# A nanobody against citrate synthase from Halobacteria

Target, citrate synthase from Halobacteria: MAIPTWLSTSDASESPSLRTAEIEGVSETLDVLANPIRLEILATLHRRTEDVRYADLRADLSIRDKGRLNYHLRQLDGLVARDDGRYALTDRGRRLVRHVASEDAWNDP

Starting nanobody, numbered sequentially along the chain: EVQLVESGGGLVQTGDSLRLSCAASGSSSSPDYMAWFRQAPGKQRELVARVFSFGLIVYADFAKVRFTISRDTAKQTVYLQMSSLRPEDTAVYYCAVGVGYRDYWGQGTQVTVSS

A model of the two together, with the target as the first chain:
């Protein structure tokens, strides 16, 4: 049996709010995104239509050191998926990048 | 279709400075990013610097101290100011621009740094 219908119903359609549990989750997500290298990785993957080999991803990034790149990829668990040496945004990662890229609040006069 | 016009390459001596420019035209949409890549003979093409539309600027480690990327959003033009050039910087430098989900590449401009 697939997941219950009521589990898949979106409560977000009722009223957007920030409850305590949502605040903690948002704060954790913002901590992950606060690093420019991690933002670079996400934005780079967002522009790819298919998963990307490690070497090709690395070639498009500002960092070349494998240890530093691997550290940031681990911090992006849940936002970037790895399968058989290939990397792609998860659905959650794609949604976050789209949100970041569309936000005008980043532009400071 | 986006058109890219690169300029500013040439032959220079070790220690010299050089400024590359790349003007994008043919799209009413602002680019999602503008970037410089380079490719030396026998090597893989590599990122030099990129500026994203949301303000993030990133540099490869070799470029962080000596190169500066900037853009003029009104002219849809990206620049690369290169200082303290070394023979290792000899490469074809490519402008790259993202609009929507498409990436556009210039033809490249040669930078040659002699000893």
């Amino acid at each position: 049996m697939a997941i219950p219908t009521w589990l898949s119903t979106s409560d977000a359609s009722e009223s957007p709010s920030l409850r305590t549990a949502e605040i903690e989750g948002v704060s954790e997500t913002l901590d992950v995104l606060a690093n420019p290298i991690r933002l670079e990785i996400l934005a780079t993957l967002h522009r790819r239509t298919e998963d990307v080999r490690y070497a090709d991803l690395r070639a498009d990034l500002s960092i070349r050191d494998k240890g530093r790149l691997n550290y940031h990829l681990r911090q992006l668990d849940g936002l970037v998926a790895r399968d058989d040496g290939r990397y792609a945004l998860t659905d959650r990662g794609r949604r976050l990048v789209r949100h970041v890229a569309s936000e005008d609040a980043w532009n400071d006069p | 279709e986006v058109q890219l016009v690169e300029s500013g390459g040439g032959l220079v001596q070790t220690g010299d400075s050089l400024r590359l420019s790349c003007a994008a035209s043919g799209s009413s949409s602002s680019p999602d990013y503008m970037a410089w890549f380079r490719q030396a003979p026998g090597k893989q093409r590599e990122l030099v610097a990129r500026v994203f539309s949301f303000g993030l600027i990133v540099y490869a480690d070799f470029a962080k101290v000596r190169f500066t990327i900037s853009r003029d959003t009104a002219k849809q033009t990206v620049y690369l100011q290169m200082s303290s050039l070394r023979p290792e910087d000899t490469a074809v430098y490519y402008c790259a621009v993202g609009v929507g989900y498409r990436d556009y590449w210039g033809q490249g401009t040669q930078v040659t740094v002699s000893s």

All structures and changes in binding described here were computed, and none has been tested by experiment.

## The CDR loops around target R47 and A43

The first mutant, Y33->F/F54->I/D103->L, was predicted to bind far worse than the starting nanobody. Originally, binder Y33 lay against target R47, D103 formed a salt bridge with that arginine, and F54 rested on target A43. The mutant could not be placed reliably on the target, and the losses of a hydroxyl, a ring and a charge could not be weighed separately.

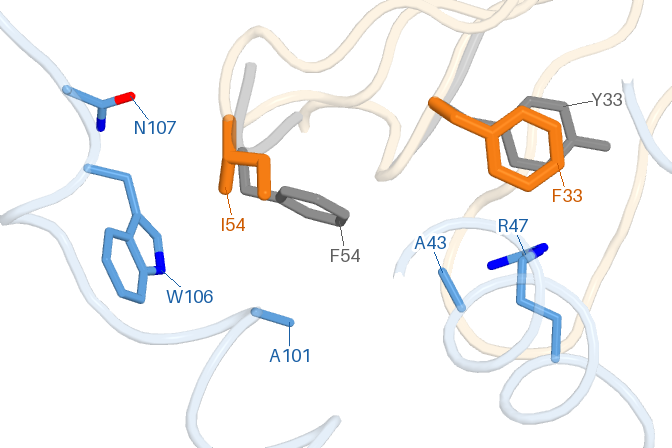
F54->I and Y33->F overlaid on the earlier pose near target A43, R47 and W106, with old side chains gray, new ones orange and target residues blue. These views use one predicted model apiece and draw its polar contacts as dashes; some don't hold up in repeat predictions, and the text doesn't count them.

D32->Y/Y59->Q/Y101->Q left predicted binding about the same, so the starting design remained the current lead. Binder position 32 exchanged its salt bridge to target R47 for packing against A43 and R47. Position 59 still grazed target S62, while Q101 only brushed target R47 and T49 where tyrosine had packed against R47. The new aromatic contact may have offset the losses.

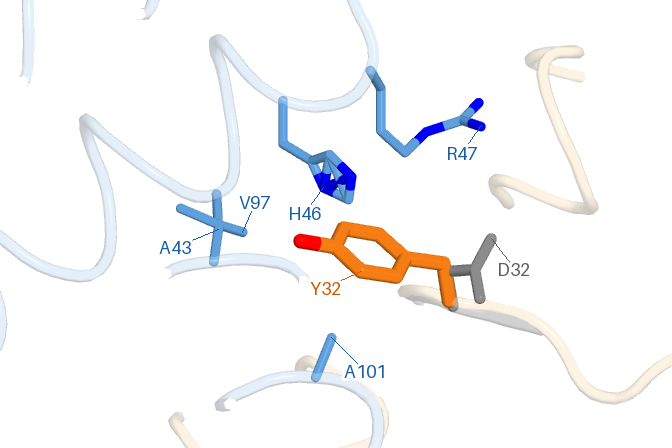
D32->Y beside target A43, H46 and R47.

With F54->I/G100->P, the nanobody was predicted to bind much worse, and no dependable complex emerged. Binder F54 had covered target A43, and the backbone of G100 had hydrogen-bonded to target R47. Proline restricts the backbone and could have disturbed that bond, although the missing ring may also have mattered.

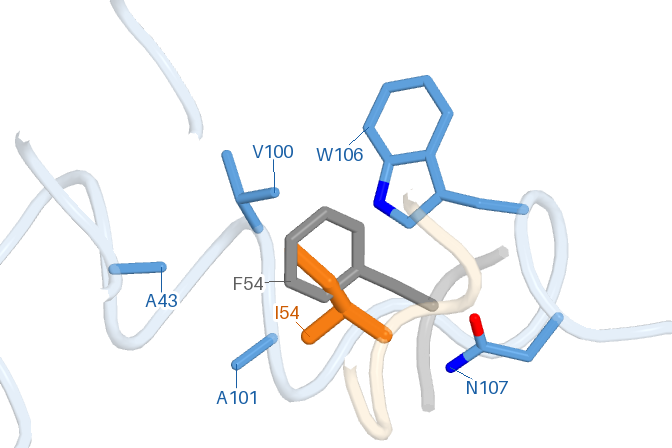
F54->I near target A43, V100, A101 and W106.

Y33->Q/L56->F/V58->D was also predicted to bind far worse. Binder Y33 had leaned on target R47, L56 on target P36, L39 and E40, and V58 on target E40 and S62. The new contacts were uncertain, but an aspartate beside target E40 might have introduced repulsion.

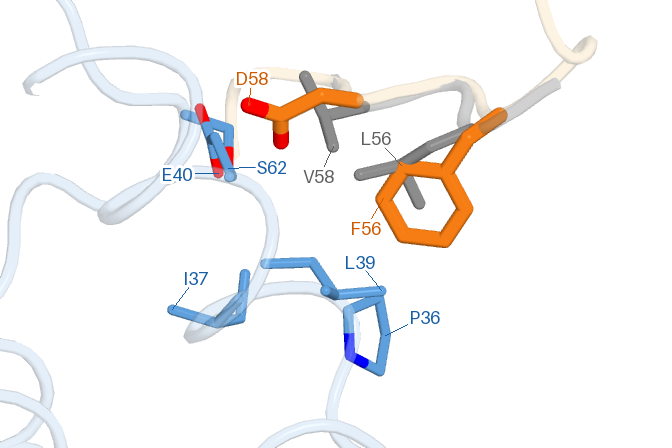
L56->F and V58->D superimposed on the earlier pose, with target P36, L39, E40 and S62.

Predicted binding fell sharply for R50->P/D103->L, which had no reliable placement. The mutations removed binder side chains that had hydrogen-bonded to the backbone of target D60 and paired with target R47, respectively. Proline may additionally have distorted the strand leading into CDR2.

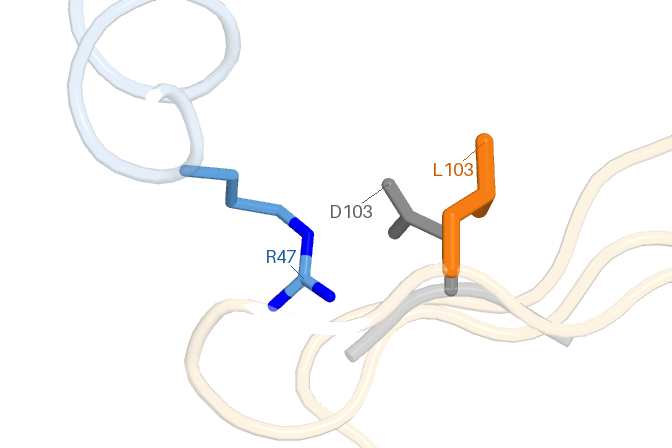
D103->L overlaid on the earlier pose beside target R47.

The D32->L/R102->G mutant was predicted to bind far worse, with its orientation unresolved. Both original residues had held target R47, D32 by charge and R102 through its backbone. Glycine retains the backbone groups but could have loosened CDR3 just as leucine removed an acidic partner for the arginine.

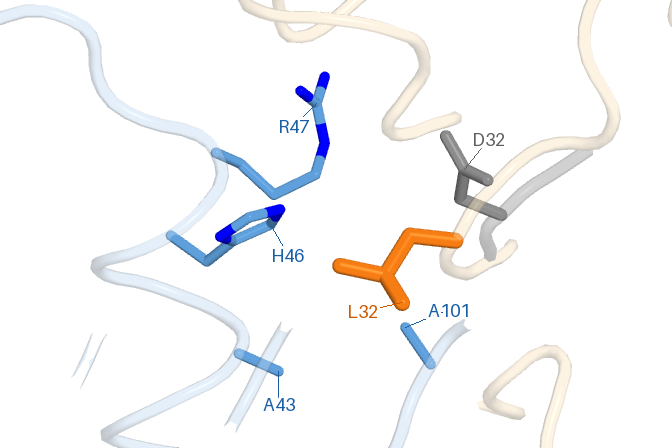
D32->L near target A43, H46 and R47.

Much worse binding was likewise predicted for D32->N/L56->T/G100->E. This neutralized one partner of target R47, shortened the side chain against target P36 and L39, and replaced a glycine whose backbone had bonded to R47. Without a trustworthy complex, no single mutation could be blamed.

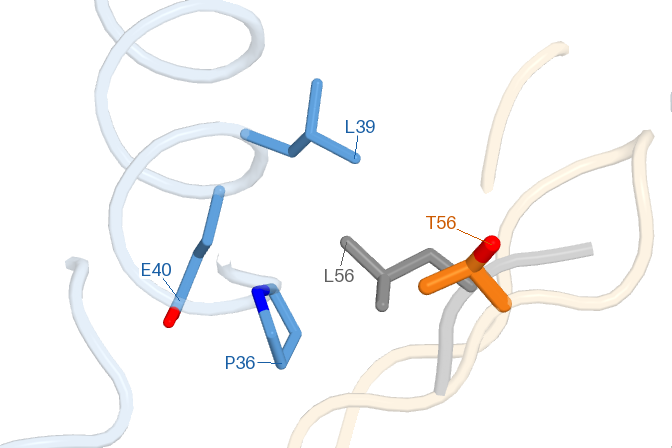
L56->T placed on the earlier pose beside target P36, L39 and E40.

Y33->V alone was predicted to bind worse. Valine still touched target R47, but binder D32 lost its salt bridge there, and new bridges from binder R50 to target E40 and D60 did not compensate. The broad tyrosine ring probably helped position the arginine among its partners.

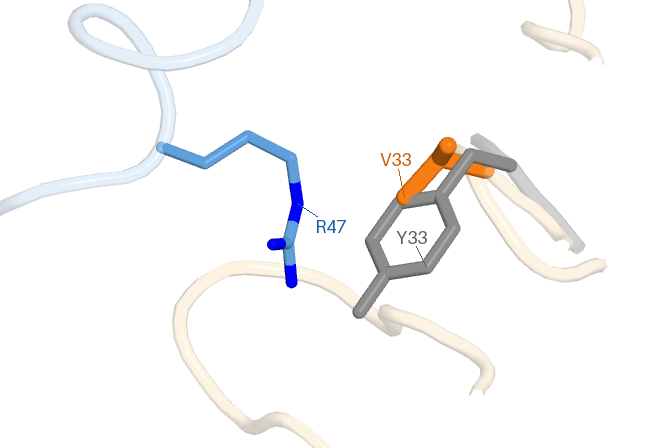
Y33->V next to target R47.

For G98->D/R102->S, the prediction was far worse binding and no settled placement. Binder G98 had only skimmed target R47, while the R102 backbone had bonded to it. An acid near arginine might seem attractive, but this part of CDR3 may have lacked room for it.

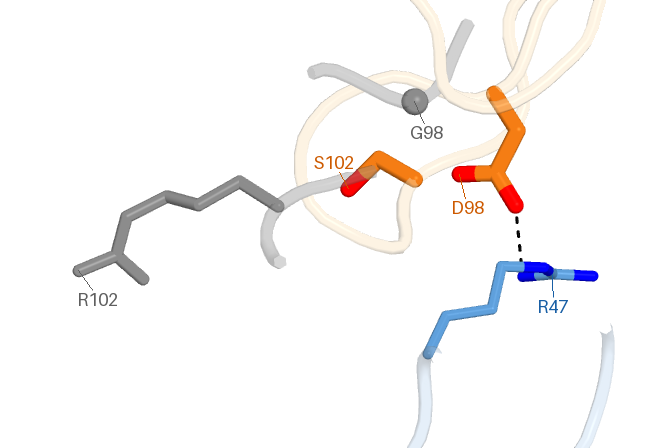
G98->D and R102->S with target R47.

## CDR3 beside target H46 and R47

Y59->F/Y101->R was predicted to bind better and became the current lead. Binder F59, like the tyrosine, scarcely reached target S62. Position 101 traded packing against target R47 for a hydrogen bond to the backbone of target H46, despite approaching the like charge of target R94. That bond was a plausible source of the gain, though neither mutation was tested alone.

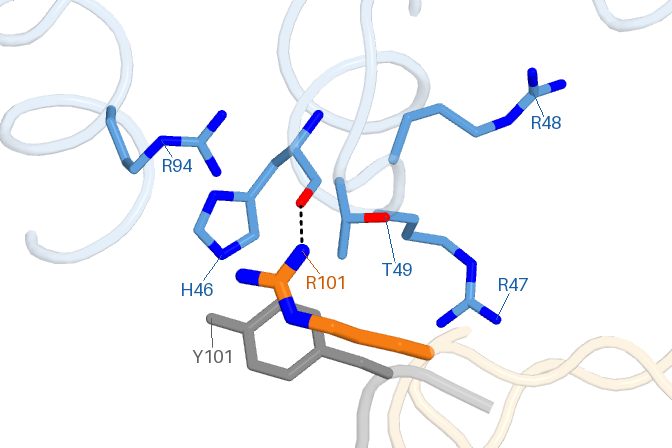
Y101->R among target H46, R47, T49 and R94.

Against this lead, R50->G/R101->V/D103->L was predicted to bind far worse and yielded no credible complex. The replaced side chains had bonded to the backbones of target D60 and H46 and paired with target R47. Glycine, valine and leucine have no side-chain groups capable of those polar interactions.

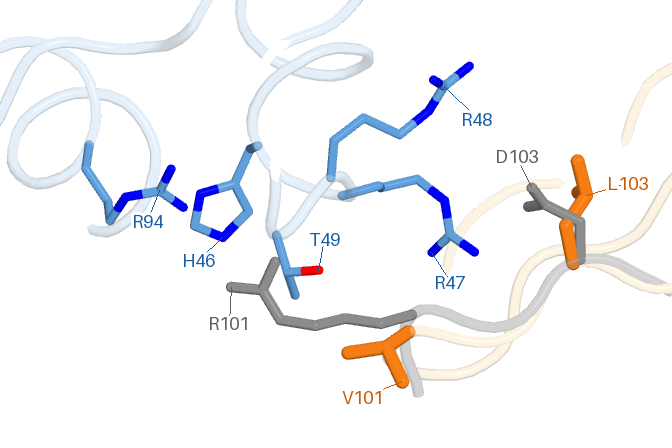
R101->V and D103->L overlaid on the earlier pose near target H46, R47 and R94.

## CDR2 along the target helix from P36 to R47

The single mutation V58->Y made predicted binding much worse. Binder V58 had fitted against target E40 and S62, whereas the tyrosine mutant could not be positioned with confidence. The site was probably too tight for a large ring.

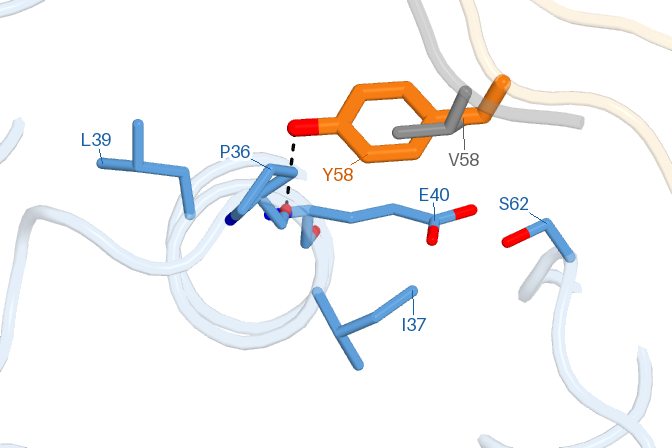
V58->Y near target P36, E40 and S62.

F54->K/V58->L, too, was predicted to bind far worse, leaving its contacts undefined. In the current lead, binder F54 covered target A43, V100 and A101, a nonpolar patch poorly suited to lysine. Leucine may also have crowded the space beside target E40 and S62.

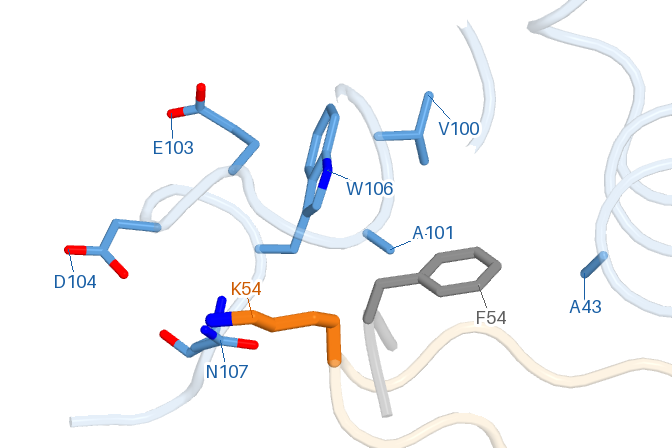
F54->K superimposed on the earlier pose near target A43, V100, A101 and D104.

The S28->T/S30->T/F52->W mutant was predicted to bind better, and all three mutations were carried forward. Binder positions 28 and 30 made no persistent target contact before or after. F52 had touched target E40 and A43, whereas W52 spanned A43, T44 and R47. Binder R101 also gained contact with target T49, while F54 lost target V100. The larger ring, well suited to lying against arginine, may have driven the gain, but indirect help from the threonines could not be excluded.

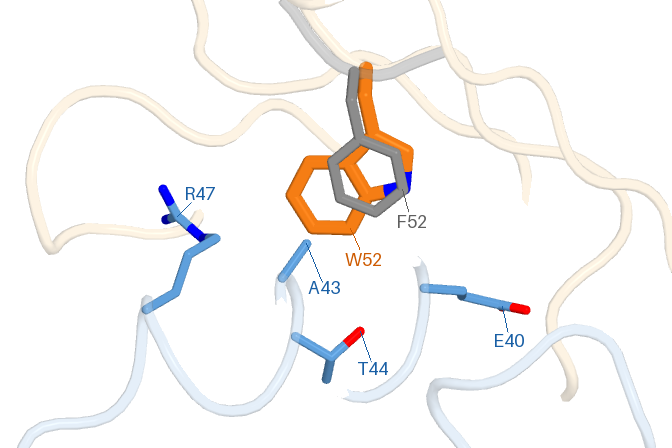
F52->W alongside target E40, A43, T44 and R47.

L56->I/V99->I was predicted to bind far worse than the new lead. Binder I56 kept target P36 and L39 but lost E40, W52 lost target T44, and position 99 still hardly touched target R47. Branching closer to the backbone may have fitted poorly at 56, but these modest shifts did not explain so large a drop.

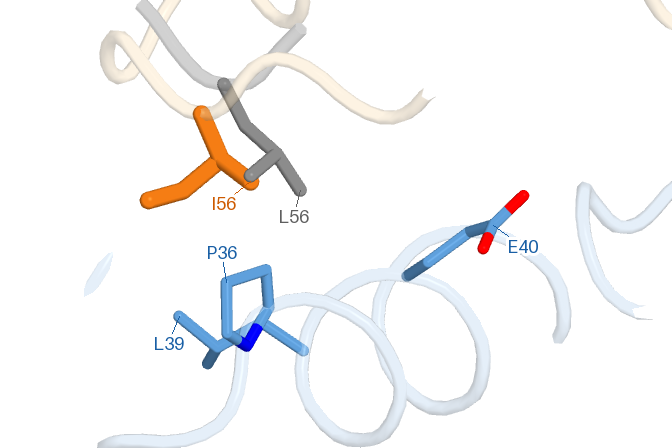
L56->I beside target P36, L39 and E40.

## The CDR3 and CDR2 edges of the interface

G98->Q on its own was predicted to bind much worse, with no reliable arrangement on the target. Because binder G98 had made only glancing contact with target R47, its value probably lay in its small size or the loop shape it allowed.

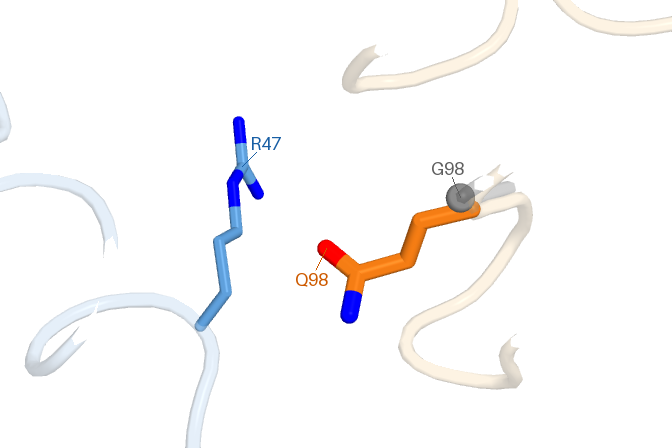
G98->Q near target R47.

Better binding was predicted for V58->N, which joined the current lead. Valine had rested against target E40 and S62; asparagine kept the E40 contact and hydrogen-bonded to the backbone of target P36. Binder F54 regained target V100, while W52 lost target T44. A compact, neutral amide apparently supplied a hydrogen-bond donor without the bulk of tyrosine or the charge of aspartate.

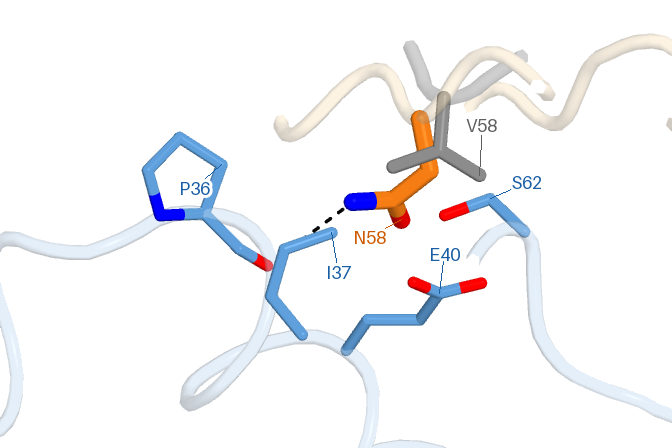
V58->N with target P36, I37, E40 and S62.

On that background, L56->F/R101->Y was predicted to bind far worse. Binder position 56 still met target P36 and L39, and Y101 touched target R47 as well as T49. However, binder N58 lost its bond to target P36, and F54 lost target A43. The bulkier F56 may have displaced its CDR2 neighbors, though the return to tyrosine at 101 could also have contributed.

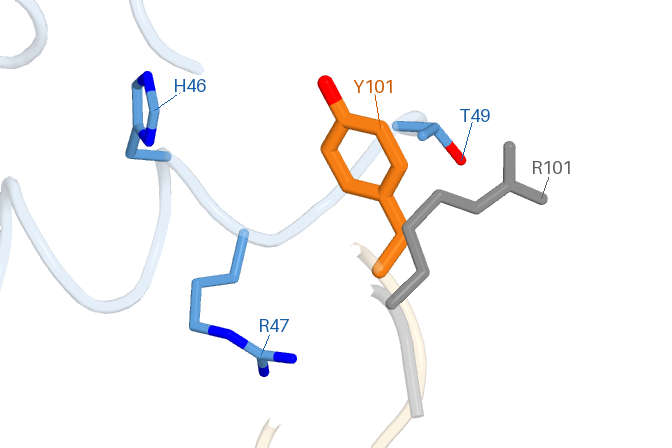
R101->Y beside target H46, R47 and T49.

R102->K was predicted to bind about as well as the current lead and was not retained. The hydrogen bond to target R47 persisted, consistent with its coming from the binder's backbone, and lysine preserved the positive charge.

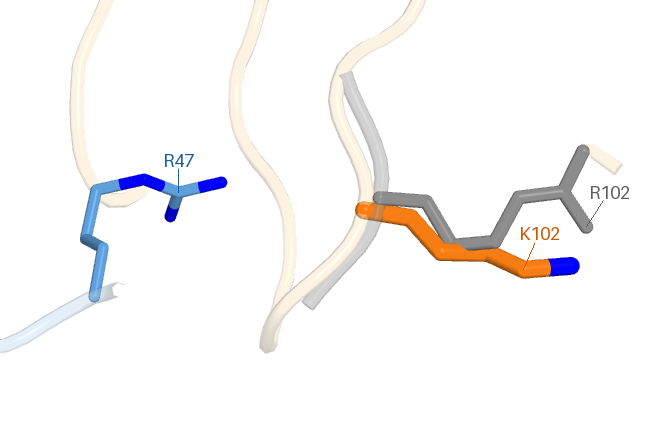
R102->K next to target R47.

## The interface as a whole

The best design combined S28->T/S30->T/F52->W/V58->N/Y59->F/Y101->R. It was predicted to bind far better than the starting nanobody, with a confidently modeled interface.

Final sequence: EVQLVESGGGLVQTGDSLRLSCAASGSTSTPDYMAWFRQAPGKQRELVARVWSFGLINFADFAKVRFTISRDTAKQTVYLQMSSLRPEDTAVYYCAVGVGRRDYWGQGTQVTVSS

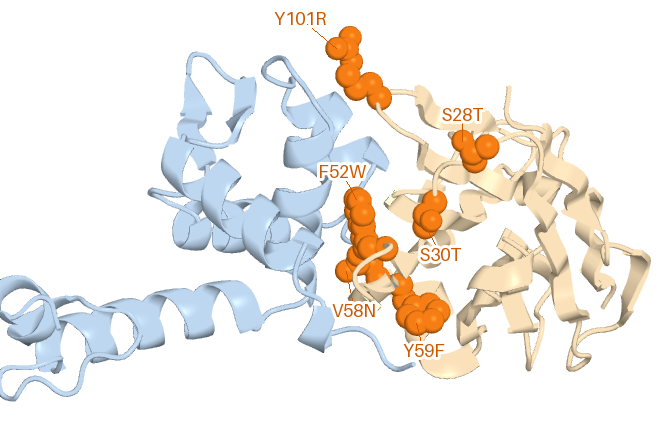
The final complex, with the target pale blue, the binder pale orange and side chains that differ from the start as orange spheres.

The predictions favored a binder that surrounded target R47 with acids at 32 and 103, aromatic rings at 33 and 52, and backbone hydrogen bonds from 100 and 102. Tyrosine was tolerated at 32 in one combination, as was lysine at 102. Arginine was the preferred residue at binder position 101, where it ended up against target T49.

Along CDR2, they favored phenylalanine at 54 over target A43, V100 and A101, leucine at 56 against target P36 and L39, and a small, neutral hydrogen-bond donor at 58. Binder R50 held the backbone of target D60. In the framework, which was never varied, binder L47 lay against target L61 and S62, and binder D61 paired with target R68.

The clearest changes to avoid were valine at binder position 33, a large ring at 58 and replacement of glycine at 98. Every mutant that replaced binder R50, F54, L56, G100 or D103 was also predicted to bind far worse, although each carried other mutations, so the individual importance of those residues remained an inference.